# Nanobody substitutions at the interface with a bacterial plasmid stabilization system protein

The target was a bacterial plasmid stabilization system protein, with the sequence: MNIKLITTIEYNQTFSRAYKKLSLKEKILAEKREKIFRQNAFDPKLKTHKLKGKLKDYWLFSITYSHRILFKFTIKGKVLFYDIGDHDIYQ

The starting nanobody, numbered sequentially along its chain, was: QVQLQESGGGLVQSGGSLRLSCAASRNISRFLELGWYRQAPGNQRELVASIDMAGITKYVDSVKGRFTISRDIAENTVYLQMNSLNPEDTAVYYCKGLLLRRNSGYDYWGKGTQVTVSS

Computed backbone of the complex, before any changes:
């Protein structure tokens, strides 16, 4: 079974701002899940999935049952994190 | 709620310039894509320029080198600088924003601003 290794993660400004607003507990969880993501972006714990329709090419993976990271694969081994937050953060 | 409002349209002579603004009622940093579309009488609405969250821009060929899209997140505003205007640029210009809501994309549109280029 092939593992999807991530060599580089780039962070959009929106992600960085949202990350700063997370609680300490949420930051610790996000960093733990990012470490898992770097080892295998498709690790079952992350529930990584691709979006459809207008949002094709965007992906989500879970930090907690409610918080997710929005990202894209850009080129070989690289991803760009766009945003982090609750299911309804775009209200 | 999110509302988009265009301004800066008007009448301009051929060869002139205009700067369109699209003010958002709330934080635009969460839009996955922001863009300008235009519609001339008898035509379909067409993309003019867009900018995504990463700052990557796209332009329709007819405006490349003449129009520049930009955004100012602190001001919650998207701009379209329009130079070297010609009568074929005459249209209603609309601002559009794309947001993720749950697992679906939602488009938000402004009311439009008229640009008229006289010969």
């Amino acid at each position: 079974m092939n593992i999807k290794l991530i060599t580089t993660i780039e962070y959009n400004q929106t992600f960085s701002r949202a990350y700063k607003k997370l609680s300490l507990k949420e930051k610790i969880l996000a960093e733990k899940r990012e470490k898992i993501f770097r080892q295998n972006a498709f690790d079952p714990k992350l529930k990584t999935h691709k979006l459809k329709g207008k949002l094709k090419d965007y992906w989500l993976f879970s930090i907690t049952y409610s918080h997710r990271i929005l990202f894209k694969f850009t080129i070989k081994g690289k991803v760009l994190f766009y945003d982090i937050g609750d299911h309804d953060i775009y209200q | 709620q999110v509302q988009l409002q265009e301004s800066g349209g008007g009448l301009v002579q051929s060869g002139g310039s205009l700067r369109l603004s699209c003010a958002a009622s709330r934080n635009i940093s969460r839009f996955l894509e922001l863009g300008w579309y235009r519609q001339a009488p008898g035509n379909q609405r067409e993309l003019v320029a867009s900018i995504d969250m990463a700052g990557i821009t796209k332009y329709v060929d007819s405006v490349k080198g003449r129009f520049t899209i930009s955004r100012d997140i602190a001001e919650n505003t998207v701009y379209l600088q329009m130079n070297s205007l010609n009568p074929e640029d005459t249209a209603v210009y609309y601002c559009k924003g794309l947001l993720l809501r749950r697992n679906s994309g939602y488009d938000y549109w402004g009311k439009g601003t008229q640009v008229t280029v006289s010969s």

All structures and outcomes described here were predicted by computation, and none was measured.

## The Leu55 patch and its charged neighbours

The first design introduced L98F in CDR3, where the binder's Leu98 lay against target Lys54 and Leu55. It ranked far lower than the starting design. No reliable binding arrangement emerged, possibly because the larger, rigid ring could not fit where leucine had.

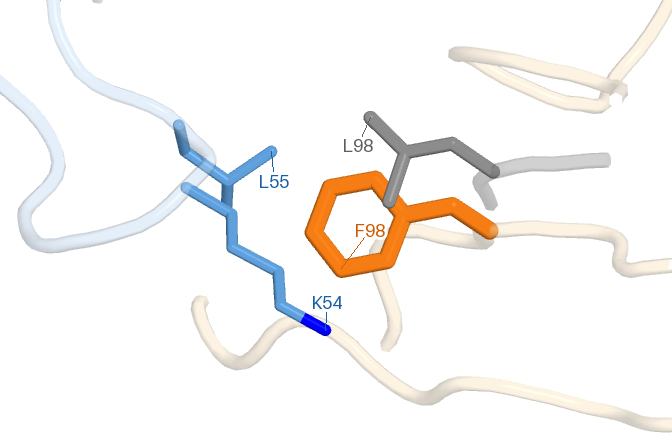
L98F beside target Lys54 and Leu55, with the old side chain in gray, the new one in orange and target residues in blue. Each close-up shows one of several predicted models, with close polar atoms joined by dashes; the text goes by what most predictions agree on, which may be fewer bonds.

N103D replaced a CDR3 asparagine that formed a hydrogen bond with target Arg68. This design ranked higher and became the working design. Asp103 formed a salt bridge with Arg68, hydrogen-bonded to target His49 and rested against target Leu51, although the binder's Leu100 lost its packing with target Leu70. Aspartate is nearly the same shape as asparagine, so the benefit probably came from placing a negative charge beside the arginine.

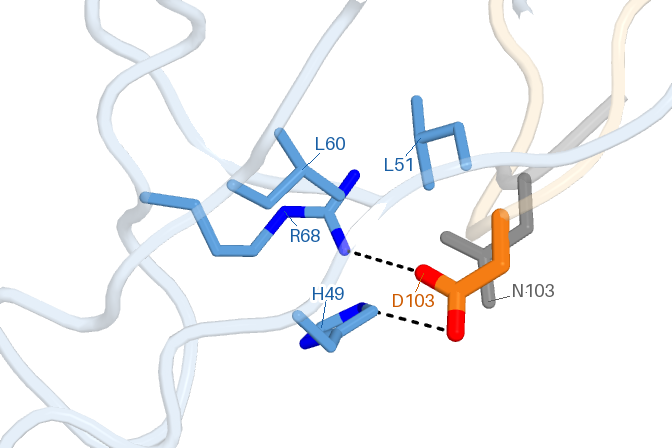
N103D with target His49, Leu51, Leu60 and Arg68.

In CDR1, L32H altered a leucine nestled among target Leu55, Tyr58 and Leu70. The result ranked far lower than the working design, and its position on the target could not be modelled with confidence. Histidine's polar ring would presumably be costly to bury in such hydrophobic surroundings.

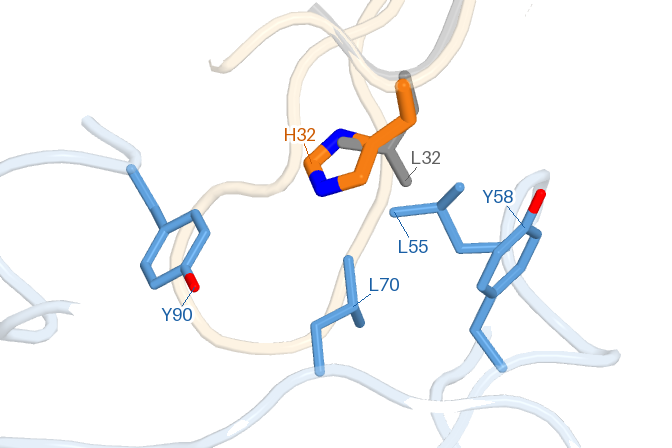
L32H with target Leu55, Tyr58, Leu70 and Tyr90.

D103S exchanged the aspartate that contacted target His49, Leu51 and Arg68 for serine. The design ranked lower. Ser103 only grazed target His49, Leu51 and Leu60, and the backbone of the binder's Arg102 lost a hydrogen bond to Arg68. A short, neutral side chain apparently could not stand in for the carboxylate.

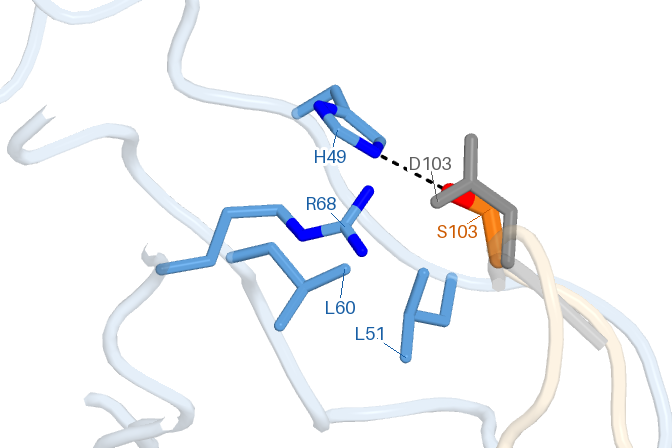
D103S with target His49, Leu51, Leu60 and Arg68.

Further along CDR3, D107G removed a side chain that lay against target Lys54 and formed a salt bridge with it. This too ranked lower. Gly107 made no lasting contact, and the binder's Leu98 and Asp103 lost their packing with target Lys54 and Leu51, respectively. A new hydrogen bond from the backbone of binder Leu32 to target Tyr58 seemingly did not make up for the missing charge pair.

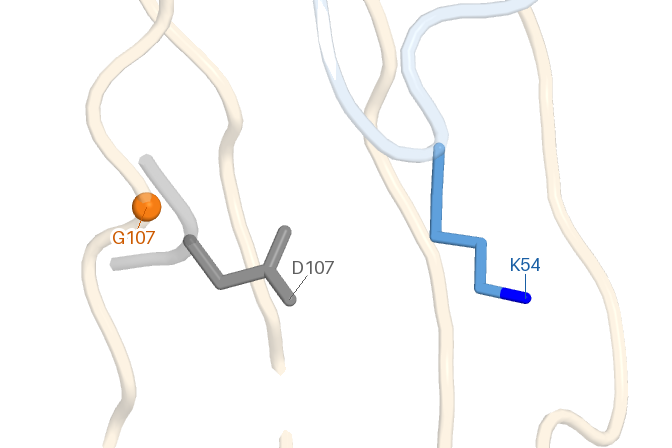
D107G beside target Lys54.

S104Q lengthened a CDR3 residue that only brushed target Leu55. The ranking was about the same, and the working design was retained. Gln104 remained just as peripheral. Nearby contacts shifted, with binder Leu100 regaining target Leu70 and binder Asp103 trading target His49 and Leu51 for Leu60, but position 104 itself appeared to contribute little.

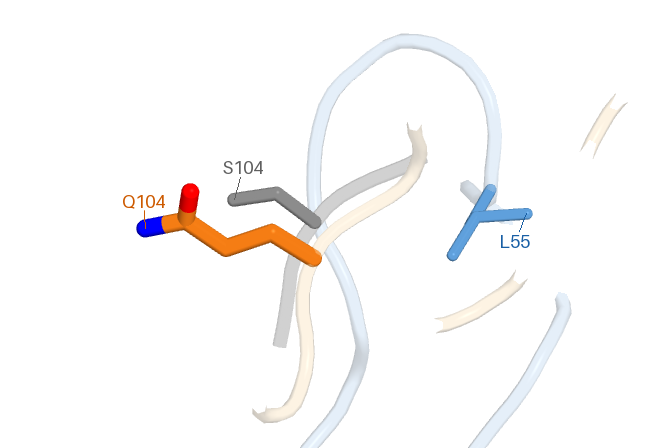
S104Q beside target Leu55.

L100P placed proline in CDR3 where leucine packed against target Leu51, Leu55 and Leu60. It ranked far lower and yielded no dependable model of the complex. Proline has less reach than leucine and restricts the backbone, so it may have both vacated the hydrophobic patch and distorted the loop.

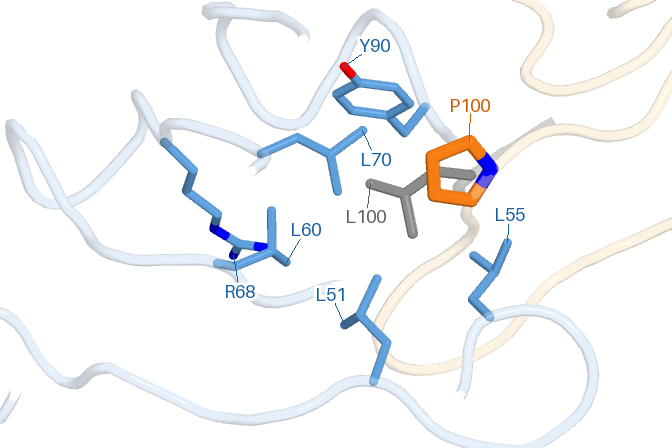
L100P with target Leu51, Leu55, Leu60 and Leu70.

L100F offered an aromatic ring to the same target leucines in place of the binder's Leu100. This design ranked lower than the working design. Phe100 contacted target Leu55, Leu60 and Leu70, and binder Arg102 exchanged its hydrogen bond to target Arg68 for a main-chain bond with target His87. In CDR1, Arg30 and Leu32 lost their packing with target Asp83 and Leu55, respectively, suggesting that the ring was accommodated at the expense of other contacts.

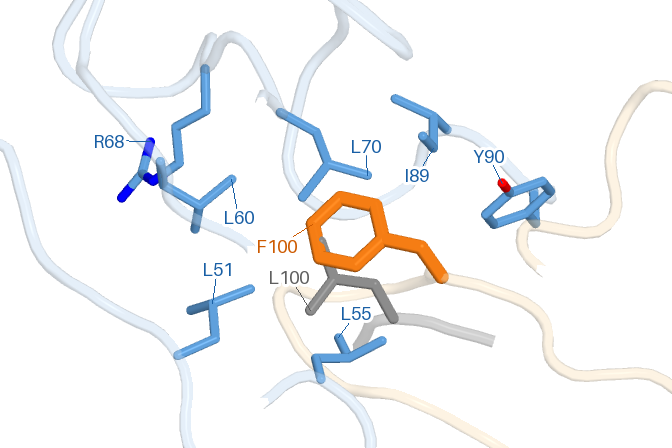
L100F with target Leu51, Leu55, Leu60 and Leu70.

## CDR1 and the contacts at Lys54 and Tyr82

R26M changed a CDR1 arginine that made only glancing contact with Tyr90 and Gln91 at the target's C-terminus. The design ranked about level with the working design and was not kept. Met26 settled against Tyr90, and binder Leu100 again reached target Leu70, without a net gain. A positive charge at position 26 thus seemed dispensable.

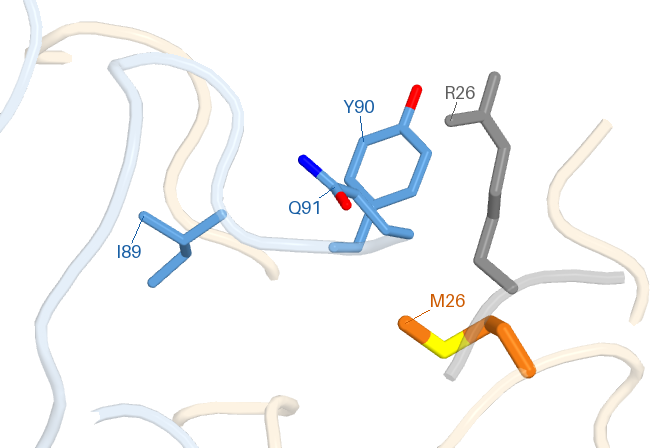
R26M with target Ile89, Tyr90 and Gln91.

Also in CDR1, R30S shortened an arginine that formed a salt bridge with target Asp83 and lay against that residue, Ile89 and Tyr90. A far lower ranking followed, with no well-defined placement of the nanobody. Serine supplies neither the charge nor the long side chain, and either loss could have been responsible.

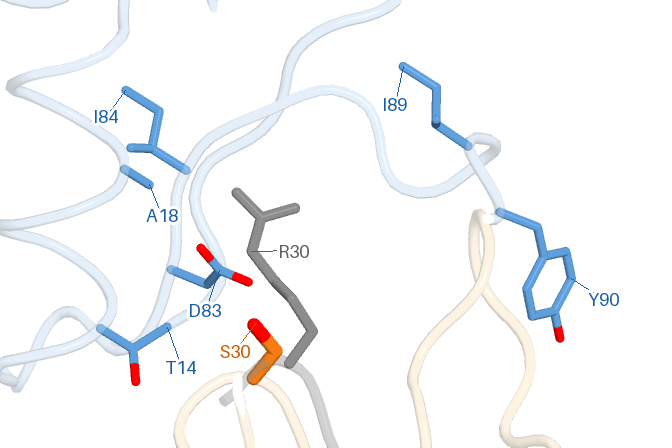
R30S with target Asp83, Ile84, Ile89 and Tyr90.

S29A removed the hydroxyl from the adjacent binder residue, whose backbone hydrogen-bonded to Thr14 in a target helix. This design ranked higher and became the working design, now carrying N103D and S29A. Ala29 kept the backbone bond, which needs no hydroxyl, while the salt bridge between binder Arg102 and target Asp88 disappeared. These contacts did not explain the improvement.

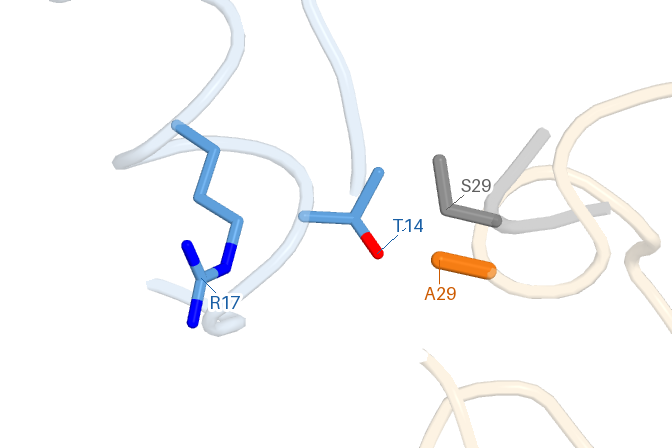
S29A with target Thr14 and Arg17.

D107I substituted a hydrophobic side chain for the CDR3 aspartate paired with target Lys54. It ranked lower. Ile107 still lay against the lysine but could not form the salt bridge, and added contacts between binder Arg30 and target Ile89 and Tyr90 did not compensate. Together with the glycine result, this suggested that charge mattered more than packing at position 107.

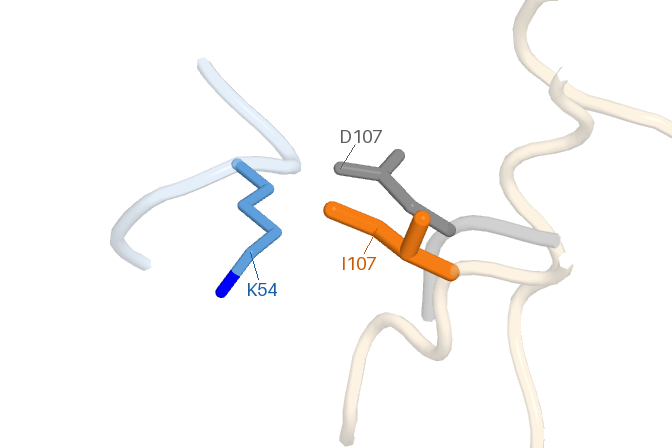
D107I beside target Lys54.

In CDR2, A54D replaced an alanine that scarcely reached target Asn12 and Tyr82. The design ranked higher, and the substitution joined N103D and S29A in the working design. Asp54 both hydrogen-bonded to Tyr82 and packed against it. A tyrosine hydroxyl is a good donor to a carboxylate, and this pairing probably turned a nearly idle position into a useful one.

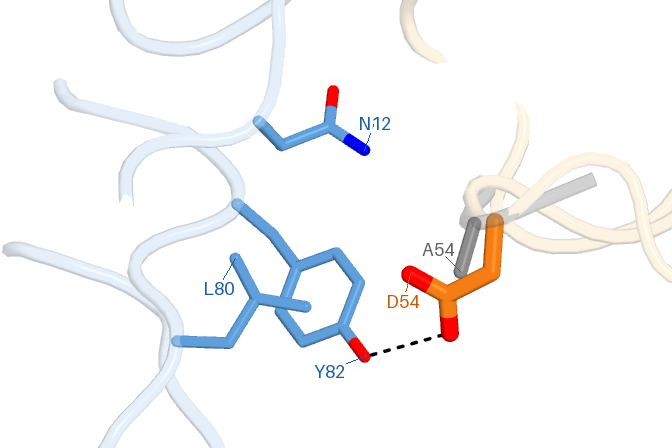
A54D with target Asn12, Leu80 and Tyr82.

R30L changed the binder's Arg30, which now combined its salt bridge to target Asp83 with a hydrogen bond to the backbone of target Ile84. This ranked far lower. Leu30 made only faint contact with target Thr14 and Asp83. Since neither a small polar residue nor a hydrophobic one had served here, the site appeared to need arginine's reach and its charged, hydrogen-bonding tip.

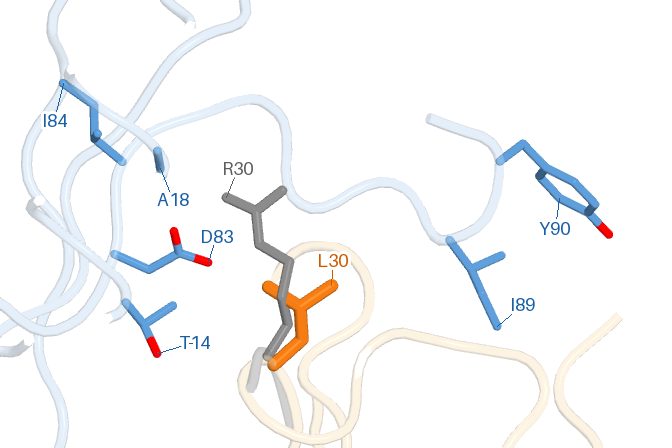
R30L with target Thr14, Asp83 and Ile84.

## The leucine patch and the polar contacts around it

L100P was next made in the updated working design, where the binder's Leu100 rested on target Leu55 and Leu70. Once again it ranked far lower. Pro100 lay against target Tyr90 instead, and the interface rearranged. The binder's Met53 and Asp103 gained contacts with target Tyr58 and Lys52, while its Arg30, Leu32 and Met53 lost those with target Ile84, Leu70 and Asn12, respectively. The disturbance thus appeared to spread from CDR3 to both other loops.

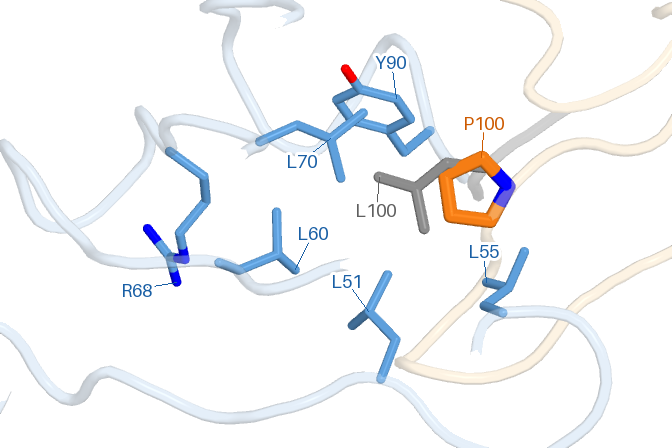
L100P with target Leu55, Leu70 and Tyr90.

R26K swapped one basic residue for another in CDR1, where Arg26 now hydrogen-bonded to the backbone of target Gln91. The ranking hardly moved, so arginine was retained. Lys26 preserved the bond and also packed against Gln91, while binder Arg30 and Leu99 gained contacts with target Tyr90. As with methionine, the result pointed to a tolerant position.

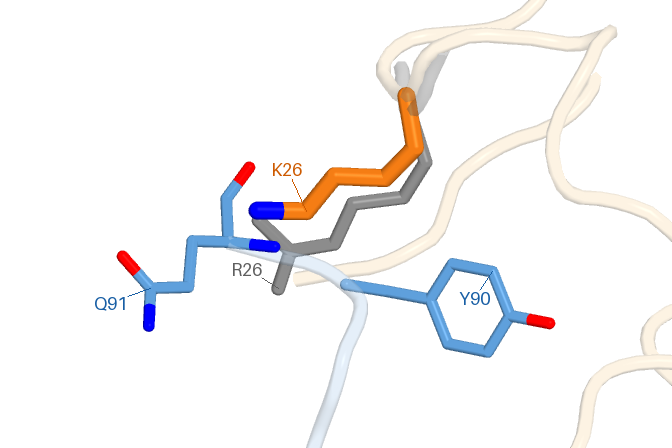
R26K with target Tyr90 and Gln91.

D54E extended the CDR2 aspartate that hydrogen-bonded to and lay against target Tyr82. The design ranked essentially the same and was not carried forward. Glu54 maintained both interactions and also reached target Leu80. The carboxylate common to both residues seemed to matter more than the length of the side chain.

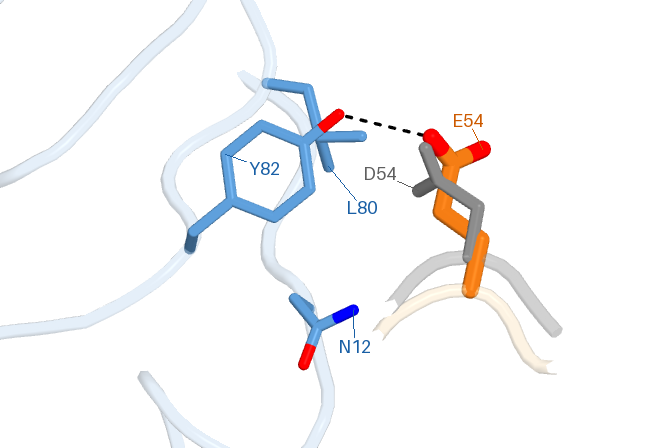
D54E with target Asn12, Leu80 and Tyr82.

L100I put an isomer in place of the binder leucine that contacted target Leu55 and Leu70. It ranked lower. Ile100 packed against target Leu51 and Leu70 but no longer against Leu55. Binder Asp54 gained a salt bridge with target Lys72, while binder Met53 lost its backbone hydrogen bond to target Asn12. Isoleucine branches closer to the backbone, so the patch probably selected for shape as well as hydrophobicity.

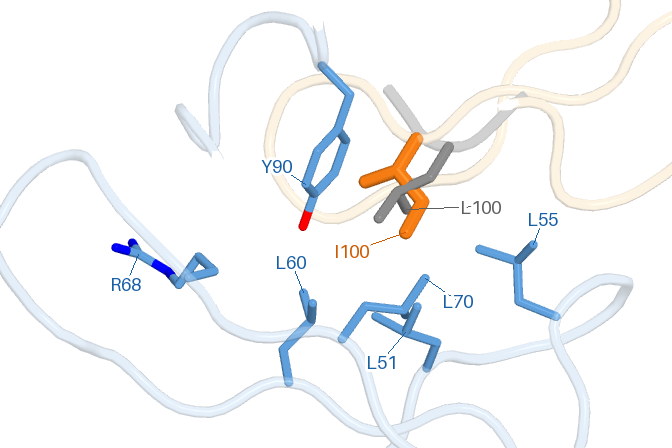
L100I with target Leu51, Leu55, Leu60 and Leu70.

D103L replaced the CDR3 aspartate that hydrogen-bonded to target His49 and formed a salt bridge with target Arg68. This design ranked far lower. Leu103 packed against target Leu60, and binder Arg101 gained a hydrogen bond to the backbone of target Gln91, but both polar contacts at position 103 were gone. The order of the residues tried there, with aspartate above asparagine, serine and leucine, was consistent with a preference for negative charge.

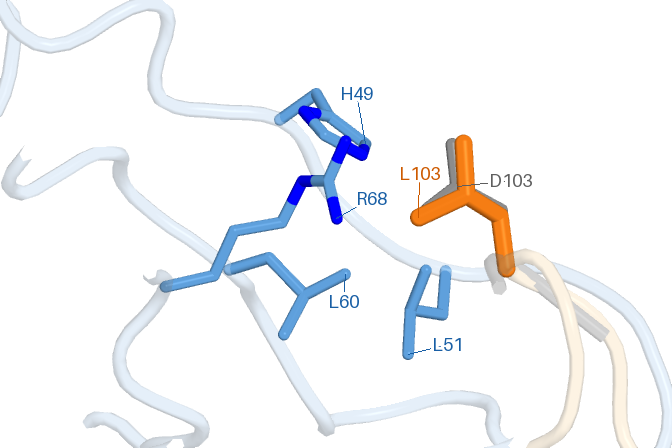
D103L with target His49, Leu51, Leu60 and Arg68.

## What the target wants from a binder

The best design combined S29A+A54D+N103D and ranked far higher than the starting nanobody, although its interface was predicted with only moderate confidence.

Its sequence was: QVQLQESGGGLVQSGGSLRLSCAASRNIARFLELGWYRQAPGNQRELVASIDMDGITKYVDSVKGRFTISRDIAENTVYLQMNSLNPEDTAVYYCKGLLLRRDSGYDYWGKGTQVTVSS

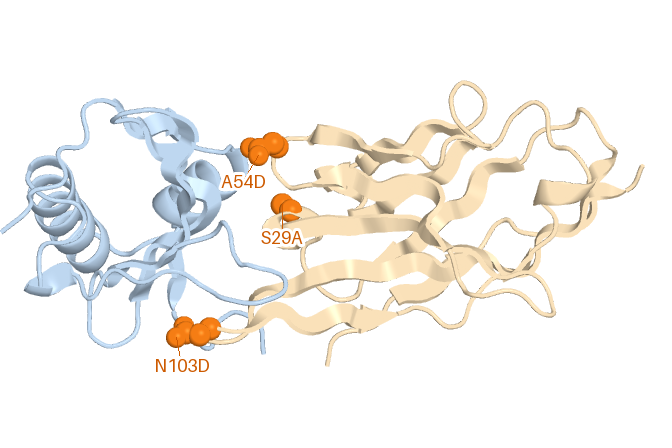
The whole final complex, with the target in pale blue, the binder in pale orange and the side chains that differ from the start as orange spheres.

The predictions favored a hydrophobic centre in which the binder's Leu32, Leu98 and Leu100 covered target Leu55 and the neighbouring Tyr58, Leu70 and Lys54. Leucine outranked every replacement tried at these positions, including the polar, larger and differently branched ones.

Around that centre, they favored complementary charges: binder Arg30 against target Asp83, binder Asp103 against target Arg68 and His49, and binder Asp107 against target Lys54. Either aspartate or glutamate at binder position 54 suited target Tyr82, and alanine was preferred to serine at position 29, for reasons that remained unclear. Binder positions 26 and 104 tolerated the substitutions tried. The binder's Met53, against target Thr14 and Tyr82, and its Arg102, paired with target Asp88, also lay in the interface but were never varied.

The changes to avoid, according to the predictions, were proline at binder position 100, histidine at 32, phenylalanine at 98 and neutral side chains at 30, 103 or 107, with smaller penalties for phenylalanine or isoleucine at 100. Hydrophobic packing did not make up for a lost salt bridge at position 103 or 107.